A phenylalanine side chain stood out from a helix of the target, bacterioferritin, in a site made up of helical surface and a neighbouring extended loop. A 90-residue minibinder was mutated against this site, with each round starting from the best design so far, the incumbent. All structures and binding outcomes here were computed, and none was measured.

Target sequence: MKGSEAVIEALQNALTAELTAINQYFVHAEMFEDWGYTRIGNKIKMDSIDEMKHAEVLIERMLYFEAKPNVTKPLSVKIGDKPEEMLKNDLALEYEAVAHLNKCIKLATEEGDNGSRDLFLKLLNDEEGHVDWLEAQLDQIEQMGIQNYLLAQAKEEE

Starting binder: MSDDELSIPFPKDVRKYNERILAKLLRFNGRYFGGFLSKLSDEDFRELAKAAYEAFTKPGVKEATVTVAGETYVLRLIEDNIIIERVKEQ

Predicted starting complex, target first:
Amino acid sequence: MKGSEAVIEALQNALTAELTAINQYFVHAEMFEDWGYTRIGNKIKMDSIDEMKHAEVLIERMLYFEAKPNVTKPLSVKIGDKPEEMLKNDLALEYEAVAHLNKCIKLATEEGDNGSRDLFLKLLNDEEGHVDWLEAQLDQIEQMGIQNYLLAQAKEEE
Amino acid sequence: MSDDELSIPFPKDVRKYNERILAKLLRFNGRYFGGFLSKLSDEDFRELAKAAYEAFTKPGVKEATVTVAGETYVLRLIEDNIIIERVKEQ
């Protein structure tokens, strides 16, 4: 099917953002695991996998429009040095995703592409869930301090 | 060209970790997005990561060539990313 060029560009930009999140979250997950904070490390790795599922549905939509997805663009990840910075960098990426997806929803509506609008809305809801979790982690760090927070992340139940 | 090419982030902060994390990152992306890399073993990805890590932690080095599992790859460091390209047989 032939799609709007503007919507196809929005799908590609969303895909590039998802690829960025996949890689940034994966590296942060591996860093947390390397430090022994396996509880948070496993959670962030699952979030990286969620972003991969988002990339898959974006690719499928582009292929439906007979567009060629570009997965080779250089990615601008922001890796933190310390746990709190890593979570803040991830939250910033989620805020950017939420803002972009809201613009994508408006564009898809204006172009009369309700299928893409629905896809962008589903992704937006998922990203708002990631925002909610990250904000809760940063709130916990503020309330109990980084040392107490990390102690809980190093504890693994059998 | 684009069918045999994949981009992997390699920012300065990732360069500080070790080649083990780079190997896992290469495997993760190579198996999901780099169809030409999907057949490589875990050891093959470690060899790619070793070559990339050794090359791109040296000042001024922006390109390396490596042979892994009988295939030749060109690695380029562009905008804090490693661009991996399989050299096609003529």
């Amino acid at each position: 099917m032939k799609g709007s060029e503007a919507v196809i560009e929005a799908l590609q930009n969303a895909l590039t953002a998802e690829l960025t999140a996949i890689n940034q979250y994966f590296v942060h997950a591996e860093m947390f695991e390397d430090w022994g904070y396996t509880r948070i490390g496993n959670k962030i790795k699952m979030d990286s996998i969620d972003e991969m599922k988002h990339a898959e549905v974006l690719i499928e939509r582009m292929l439906y429009f007979e567009a060629k997805p570009n997965v080779t663009k250089p990615l601008s990840v922001k890796i933190g040095d310390k746990p709190e910075e890593m979570l803040k960098n991830d939250l910033a990426l989620e805020y950017e995703a939420v803002a972009h997806l809201n613009k994508c929803i408006k564009l898809a509506t204006e172009e009369g592409d309700n299928g893409s609008r629905d896809l962008f809305l589903k992704l937006l809801n998922d990203e708002e869930g990631h925002v909610d979790w990250l904000e809760a982690q940063l709130d916990q760090i503020e309330q109990m301090g980084i040392q107490n927070y990390l102690l809980a992340q190093a504890k693994e139940e059998e | 060209m684009s069918d045999d090419e994949l981009s992997i982030p390699f920012p300065k902060d990732v360069r500080k970790y070790n080649e083990r994390i780079l190997a896992k990152l290469l495997r993760f992306n190579g198996r999901y997005f780099g169809g030409f890399l999907s057949k490589l073993s875990d050891e093959d990805f470690r060899e790619l990561a070793k070559a990339a890590y050794e090359a791109f932690t040296k000042p001024g080095v922006k390109e390396a060539t490596v042979t892994v599992a009988g295939e030749t790859y060109v690695l380029r460091l562009i905008e804090d990313n490693i661009i991996i390209e399989r050299v096609k047989e003529q």

That phenylalanine, target Phe26, lay against Lys24, Leu25 and Phe28 of the binder's first helix. From the same helix, Arg20 and Lys24 formed salt bridges with target Asp34 and Glu30, respectively. The binder's first and fourth strands met the target loop between Thr72 and Val77.

## Round 1: F33N

The mutation F33N was predicted to be harmful. In the binder's first helix, Phe33 had rested against target Leu19 and Ile22, whereas asparagine found no lasting partner. A small polar amide was probably poor cover for these aliphatic side chains.

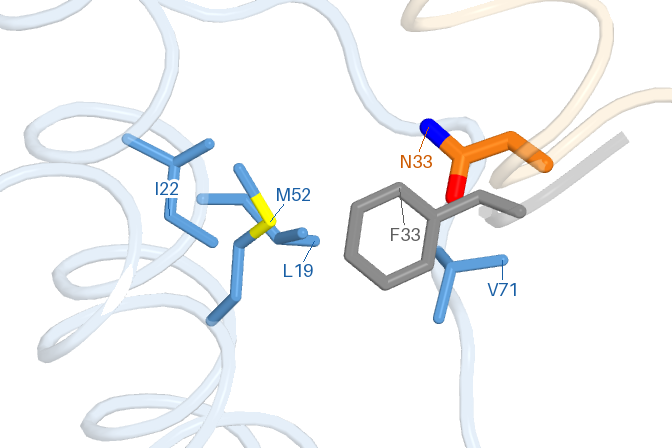
F33N near target Leu19, Ile22, Met52 and Val71, with the old side chain gray, the new one orange and target residues blue. These views use one predicted model apiece and draw its polar contacts as dashes; the description keeps to bonds found in a majority of the models.

## Round 2: D3E

With D3E, computed binding stayed about level, and the starting design remained the incumbent. Neither acid held a contact with the target from this binder loop position, which may be why the extra length mattered little. Elsewhere, binder Leu25 came to touch target Asn23.

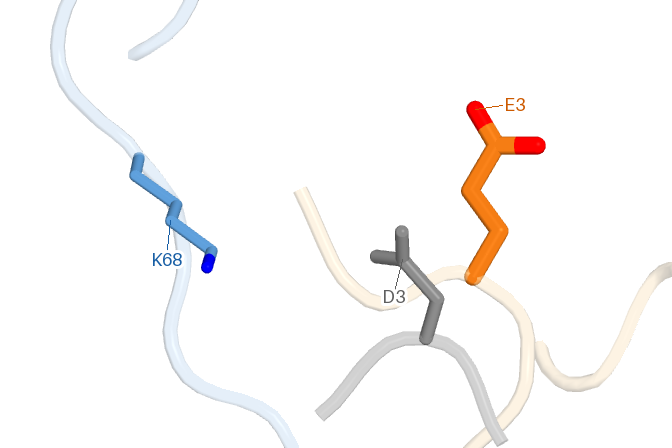
D3E shown with target Lys68.

## Round 3: V14N

V14N improved the modelled interface and was carried forward. Val14, in a binder loop, had only grazed target Val27. Asparagine lay against target Ile79 and hydrogen-bonded to Asp81 and to the backbone of Ile79 and Gly80. Its amide seemed to satisfy polar groups that valine could not.

Binder Ser7 also gained a backbone-to-backbone hydrogen bond with target Val71, while binder Met1 reached target Pro69 and binder Lys16 reached target Met31. Binder Asp13 no longer sat near the like charge of target Asp81, so the benefit may have been spread across the interface.

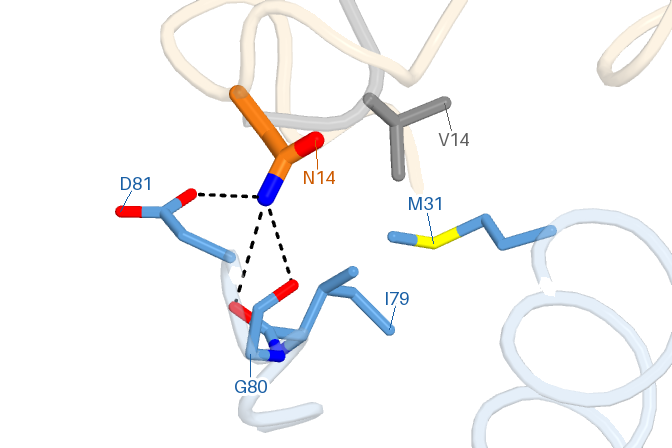
V14N with target Met31, Ile79, Gly80 and Asp81, the old binder laid onto the new pose.

## Round 4: K24Y

K24Y ranked far worse than the incumbent. From the binder's first helix, Lys24 had touched target Phe26 and paired its charge with Glu30. Tyrosine cannot form that salt bridge, a plausible cause of the drop, but the mutant could not be placed reliably, so its contacts remained unknown.

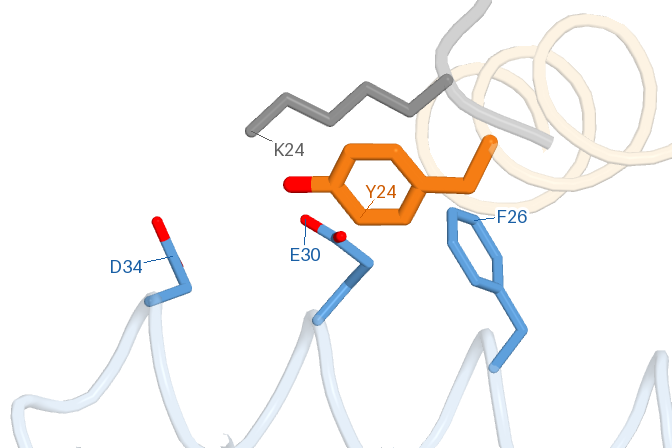
K24Y beside target Phe26, Glu30 and Asp34.

## Round 5: N81M

Computed binding went down sharply with N81M. On the binder's fourth strand, Asn81 had contacted target Pro74 and Leu75 and hydrogen-bonded to the Leu75 backbone. Methionine touched Leu75 and Val77 but lacked that bond. Binder Ser7 also lost its hold on target Val71 and Thr72, and binder Met1 left target Pro69, suggesting a wider disturbance along the target loop.

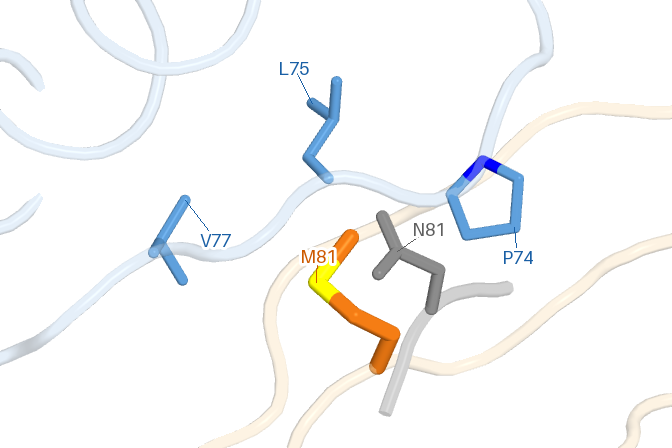
N81M beside target Pro74, Leu75 and Val77.

## Round 6: M1F

M1F was predicted to be harmless but no help, and was not kept. At the binder's N-terminus, methionine had lain against target Pro69 and Val71. Phenylalanine retained Val71 and exchanged Pro69 for Ile59, apparently an even trade of nonpolar contacts.

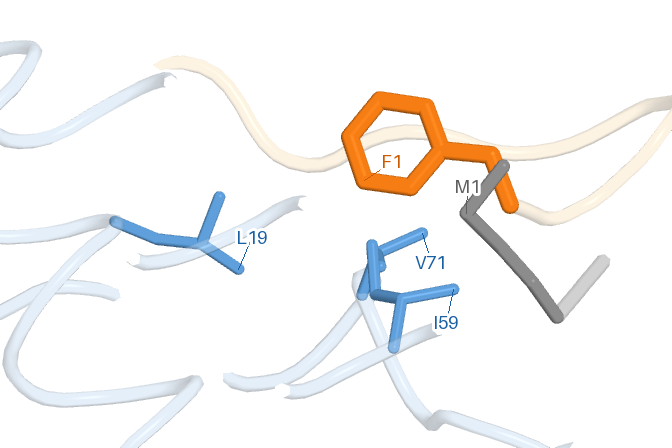
M1F with target Leu19, Ile59 and Val71, the old binder laid onto the new pose.

## Round 7: M1W

M1W ranked better and joined V14N in the incumbent. Tryptophan gave up methionine's contacts with target Pro69 and Val71 and settled on Ile59, in a target helix. Because phenylalanine had also reached Ile59, that contact alone did not explain the gain; the larger indole may have covered the surface more fully. The gain came even though binder Tyr32 lost a hydrogen bond to target Glu56.

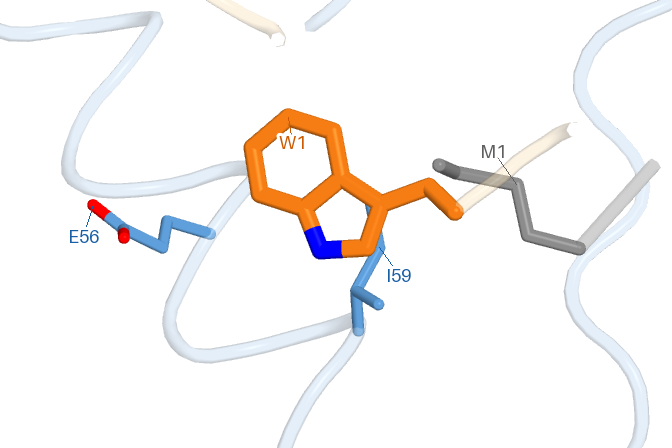
M1W with target Glu56 and Ile59, the old binder laid onto the new pose.

## Round 8: P11R

The modelled interface deteriorated badly with P11R. Pro11, in a binder loop, had only brushed target Val77 and Ile79, while arginine leaned on Ile79 and formed a salt bridge with Asp81. Binder Lys16 traded its contact with target Met31 for a salt bridge to Asp34, and binder Lys24 lost its packing against target Glu30. Proline's rigidity may have mattered more than the added charge pairs, though the contacts did not establish this.

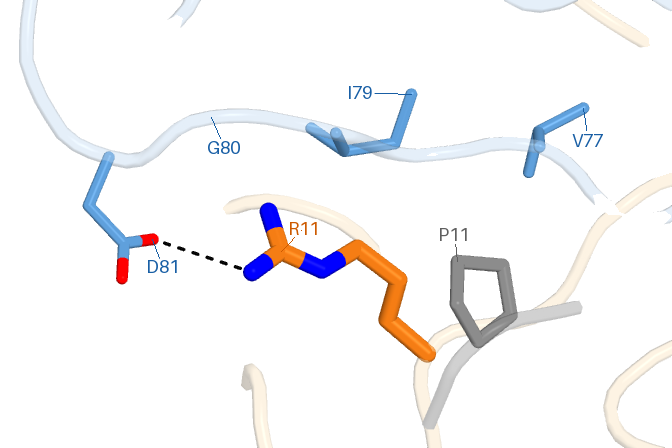
P11R near target Val77, Ile79, Gly80 and Asp81.

## Round 9: L25E+E79D

Together, L25E+E79D were expected to hurt binding. At binder helix position 25, glutamate kept leucine's contact with target Phe26 but lost Asn23. In a binder loop, Asp79 touched target Pro74 as Glu79 had, while binder Ile83 came away from target Thr72. A charge against the Phe26 ring may have been costly, but this round could not separate the two mutations.

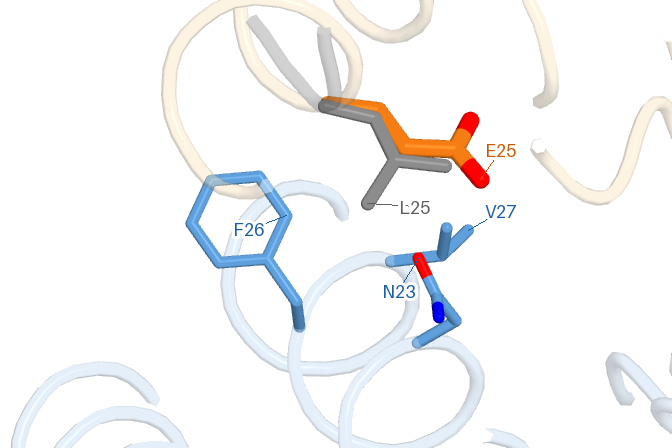
L25E beside target Asn23, Phe26 and Val27.

## Round 10: F28D

F28D sent computed binding steeply down. The binder's Phe28 had spanned target Phe26, Ser48, Ile49 and Met52, and aspartate reached only Phe26. Binder Ile83 again left target Thr72. The short acid probably left a largely hydrophobic patch uncovered while placing a charge where water could not easily stabilize it.

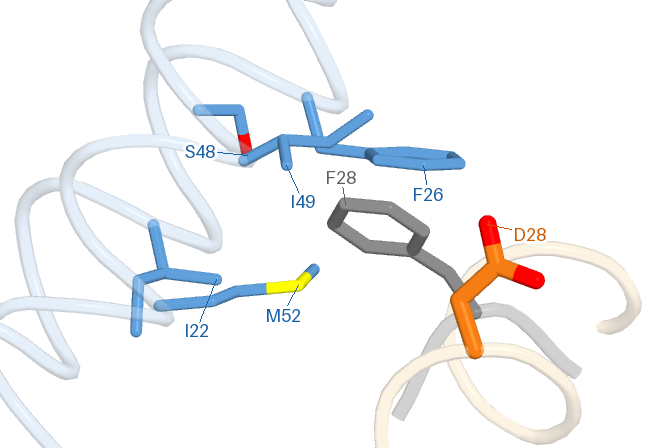
F28D among target Ile22, Phe26, Ser48, Ile49 and Met52.

## Round 11: E79D

On its own, E79D ranked far worse. The shorter acid still touched target Pro74, so its own contacts offered no explanation. The losses lay elsewhere: binder Leu6 and Ser7 lost their packing and backbone bond, respectively, with target Val71, and binder Ile83 lost target Thr72. Shortening the side chain may have shifted the strands against the target loop. The result also cautioned against blaming L25E for round 9.

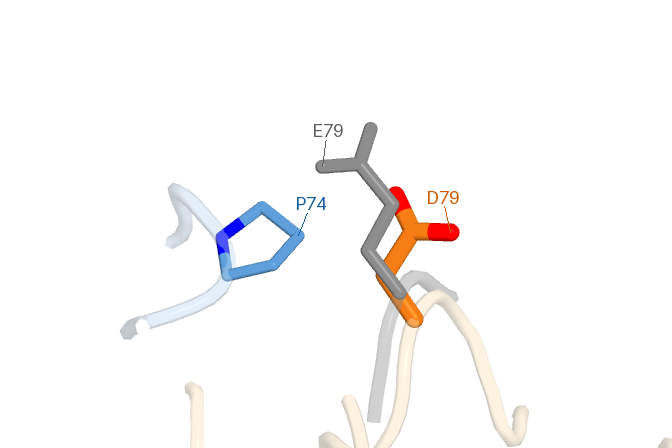
E79D beside target Pro74.

## Round 12: E79D+I83L

E79D+I83L was predicted to be harmful, though less so than E79D alone. Binder Asp79 stayed on target Pro74, and Leu83, on the fourth strand, touched target Thr72 as isoleucine had. Binder Leu6 again lost target Val71, while binder Ser7 kept its Val71 bond but lost one to the backbone of target Lys73. Leucine may have partly offset the shorter acid, but it was not tested alone.

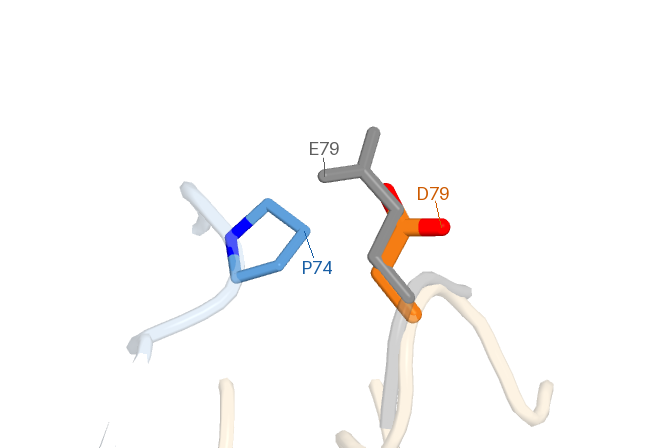
The E79D mutation of this pair, beside target Pro74.

## Round 13: N81W

With N81W, the modelled interface deteriorated severely. Tryptophan preserved the hydrogen bond to the target's Leu75 backbone but, like methionine, exchanged Pro74 for Val77. Binder Leu6 and Ser7 lost their contacts with target Val71, and Ser7 also left Thr72. The Leu75 bond was therefore not enough, and both replacements suggested that a larger side chain here unseated the binder's first strand.

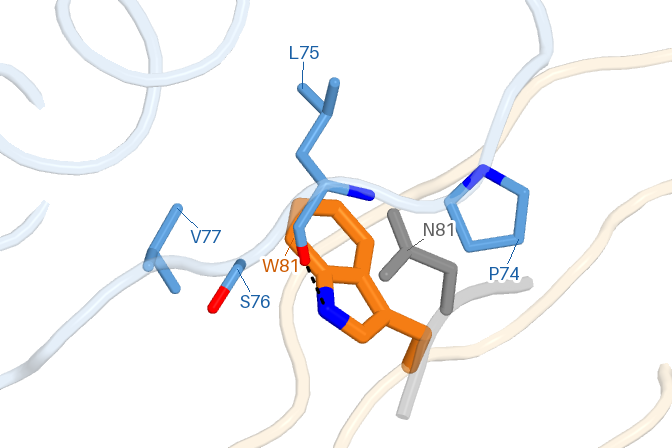
N81W along target Pro74, Leu75, Ser76 and Val77.

## Round 14: I21L+F28M

Computed binding went up with I21L+F28M, and both mutations entered the incumbent. In the binder's first helix, Ile21 had rested on target Val27, whereas leucine only skimmed Val27, Glu30 and Met31. Binder Met28 kept target Phe26 and Met52 and reached Ile22 in place of Ser48 and Ile49. Binder Pro11 settled on target Val77, and binder Tyr32 bonded to the target's Met52 backbone. Flexible, nonpolar methionine may have suited this patch, but neither mutation could be credited separately.

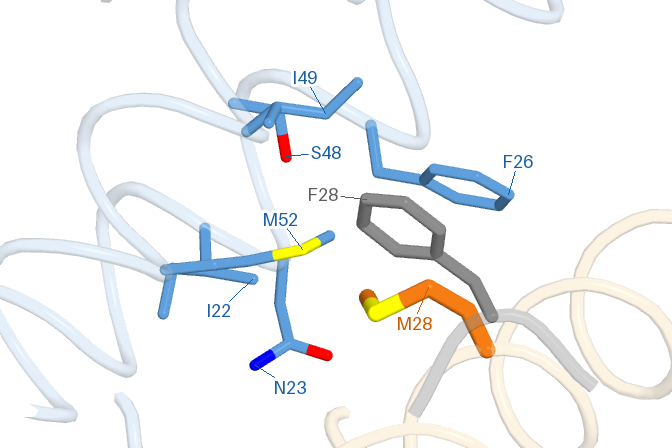
F28M among target Ile22, Asn23, Phe26, Ser48, Ile49 and Met52.

## Round 15: W1M

The reversion W1M ranked worse, so tryptophan stayed. Binder Trp1 by now covered target Ile59 and Leu63, while methionine touched only Val71. Binder Tyr17 also lost target Val27, and binder Tyr32 lost its bond to the target's Met52 backbone. This supported the idea that a broad ring suited that helical surface.

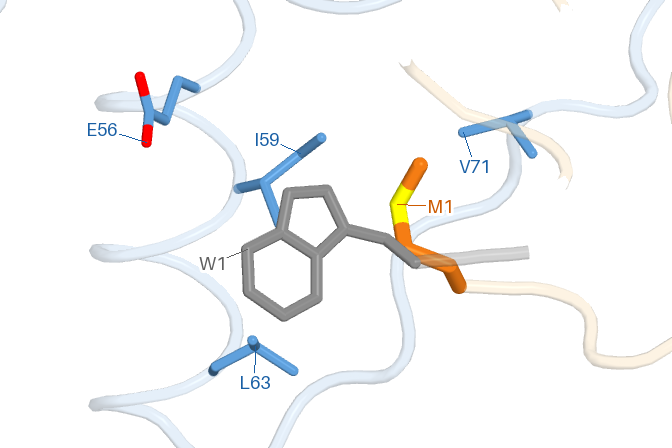
W1M near target Glu56, Ile59, Leu63 and Val71.

## Round 16: K16L

K16L left computed binding essentially unchanged and was not adopted. In this binder loop, leucine kept lysine's contacts with target Met31 and Asp81 and added Trp35. Either the positive charge contributed little, or the extra hydrophobic contact made up for its loss.

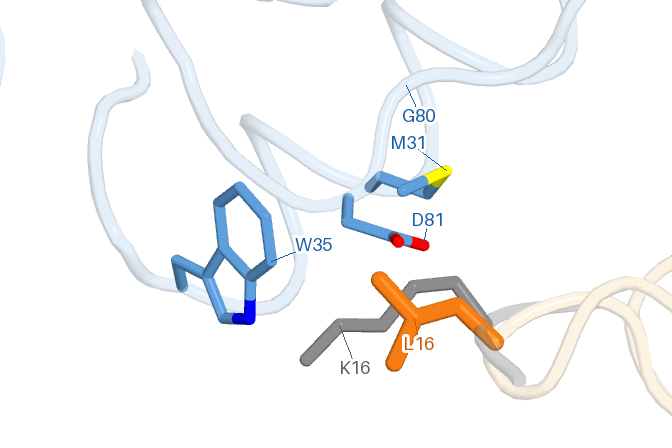
K16L near target Met31, Trp35, Gly80 and Asp81.

## What the predictions favored

The best design carried M1W+V14N+I21L+F28M. It ranked far better than the start, and its interface was predicted with confidence.

Final binder: WSDDELSIPFPKDNRKYNERLLAKLLRMNGRYFGGFLSKLSDEDFRELAKAAYEAFTKPGVKEATVTVAGETYVLRLIEDNIIIERVKEQ

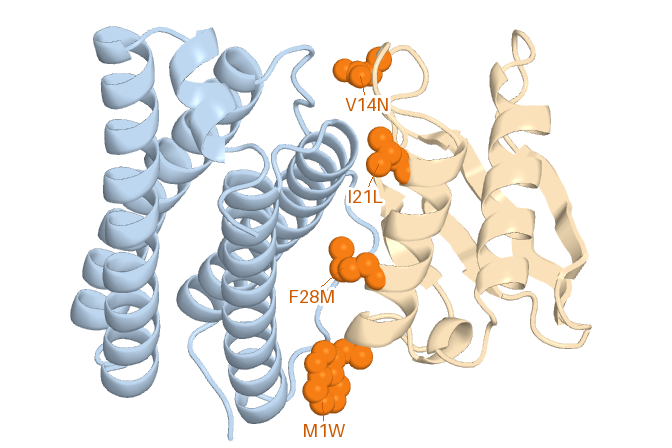
The final complex, with the target pale blue, the binder pale orange and side chains that differ from the start as orange spheres.

Against the target's helices, the predictions favored nonpolar binder side chains: Leu25 and Met28 around target Phe26, Phe33 on target Leu19, and a broad Trp1 over target Ile59 and Leu63. Beside these, the binder's basic Lys24 and untested Arg20 paired with target Glu30 and Asp34.

Along the target loop, they favored compact polar side chains that bonded to backbone, with binder Asn14 at target Ile79 and binder Asn81 at target Leu75. Binder Ser7's backbone pairing with target Val71 appeared worth protecting, since several large drops coincided with its loss.

The binder changes to avoid were small polar or acidic residues at 28 and 33, tyrosine at 24, arginine in place of Pro11, a shorter acid at 79 and extra bulk at 81.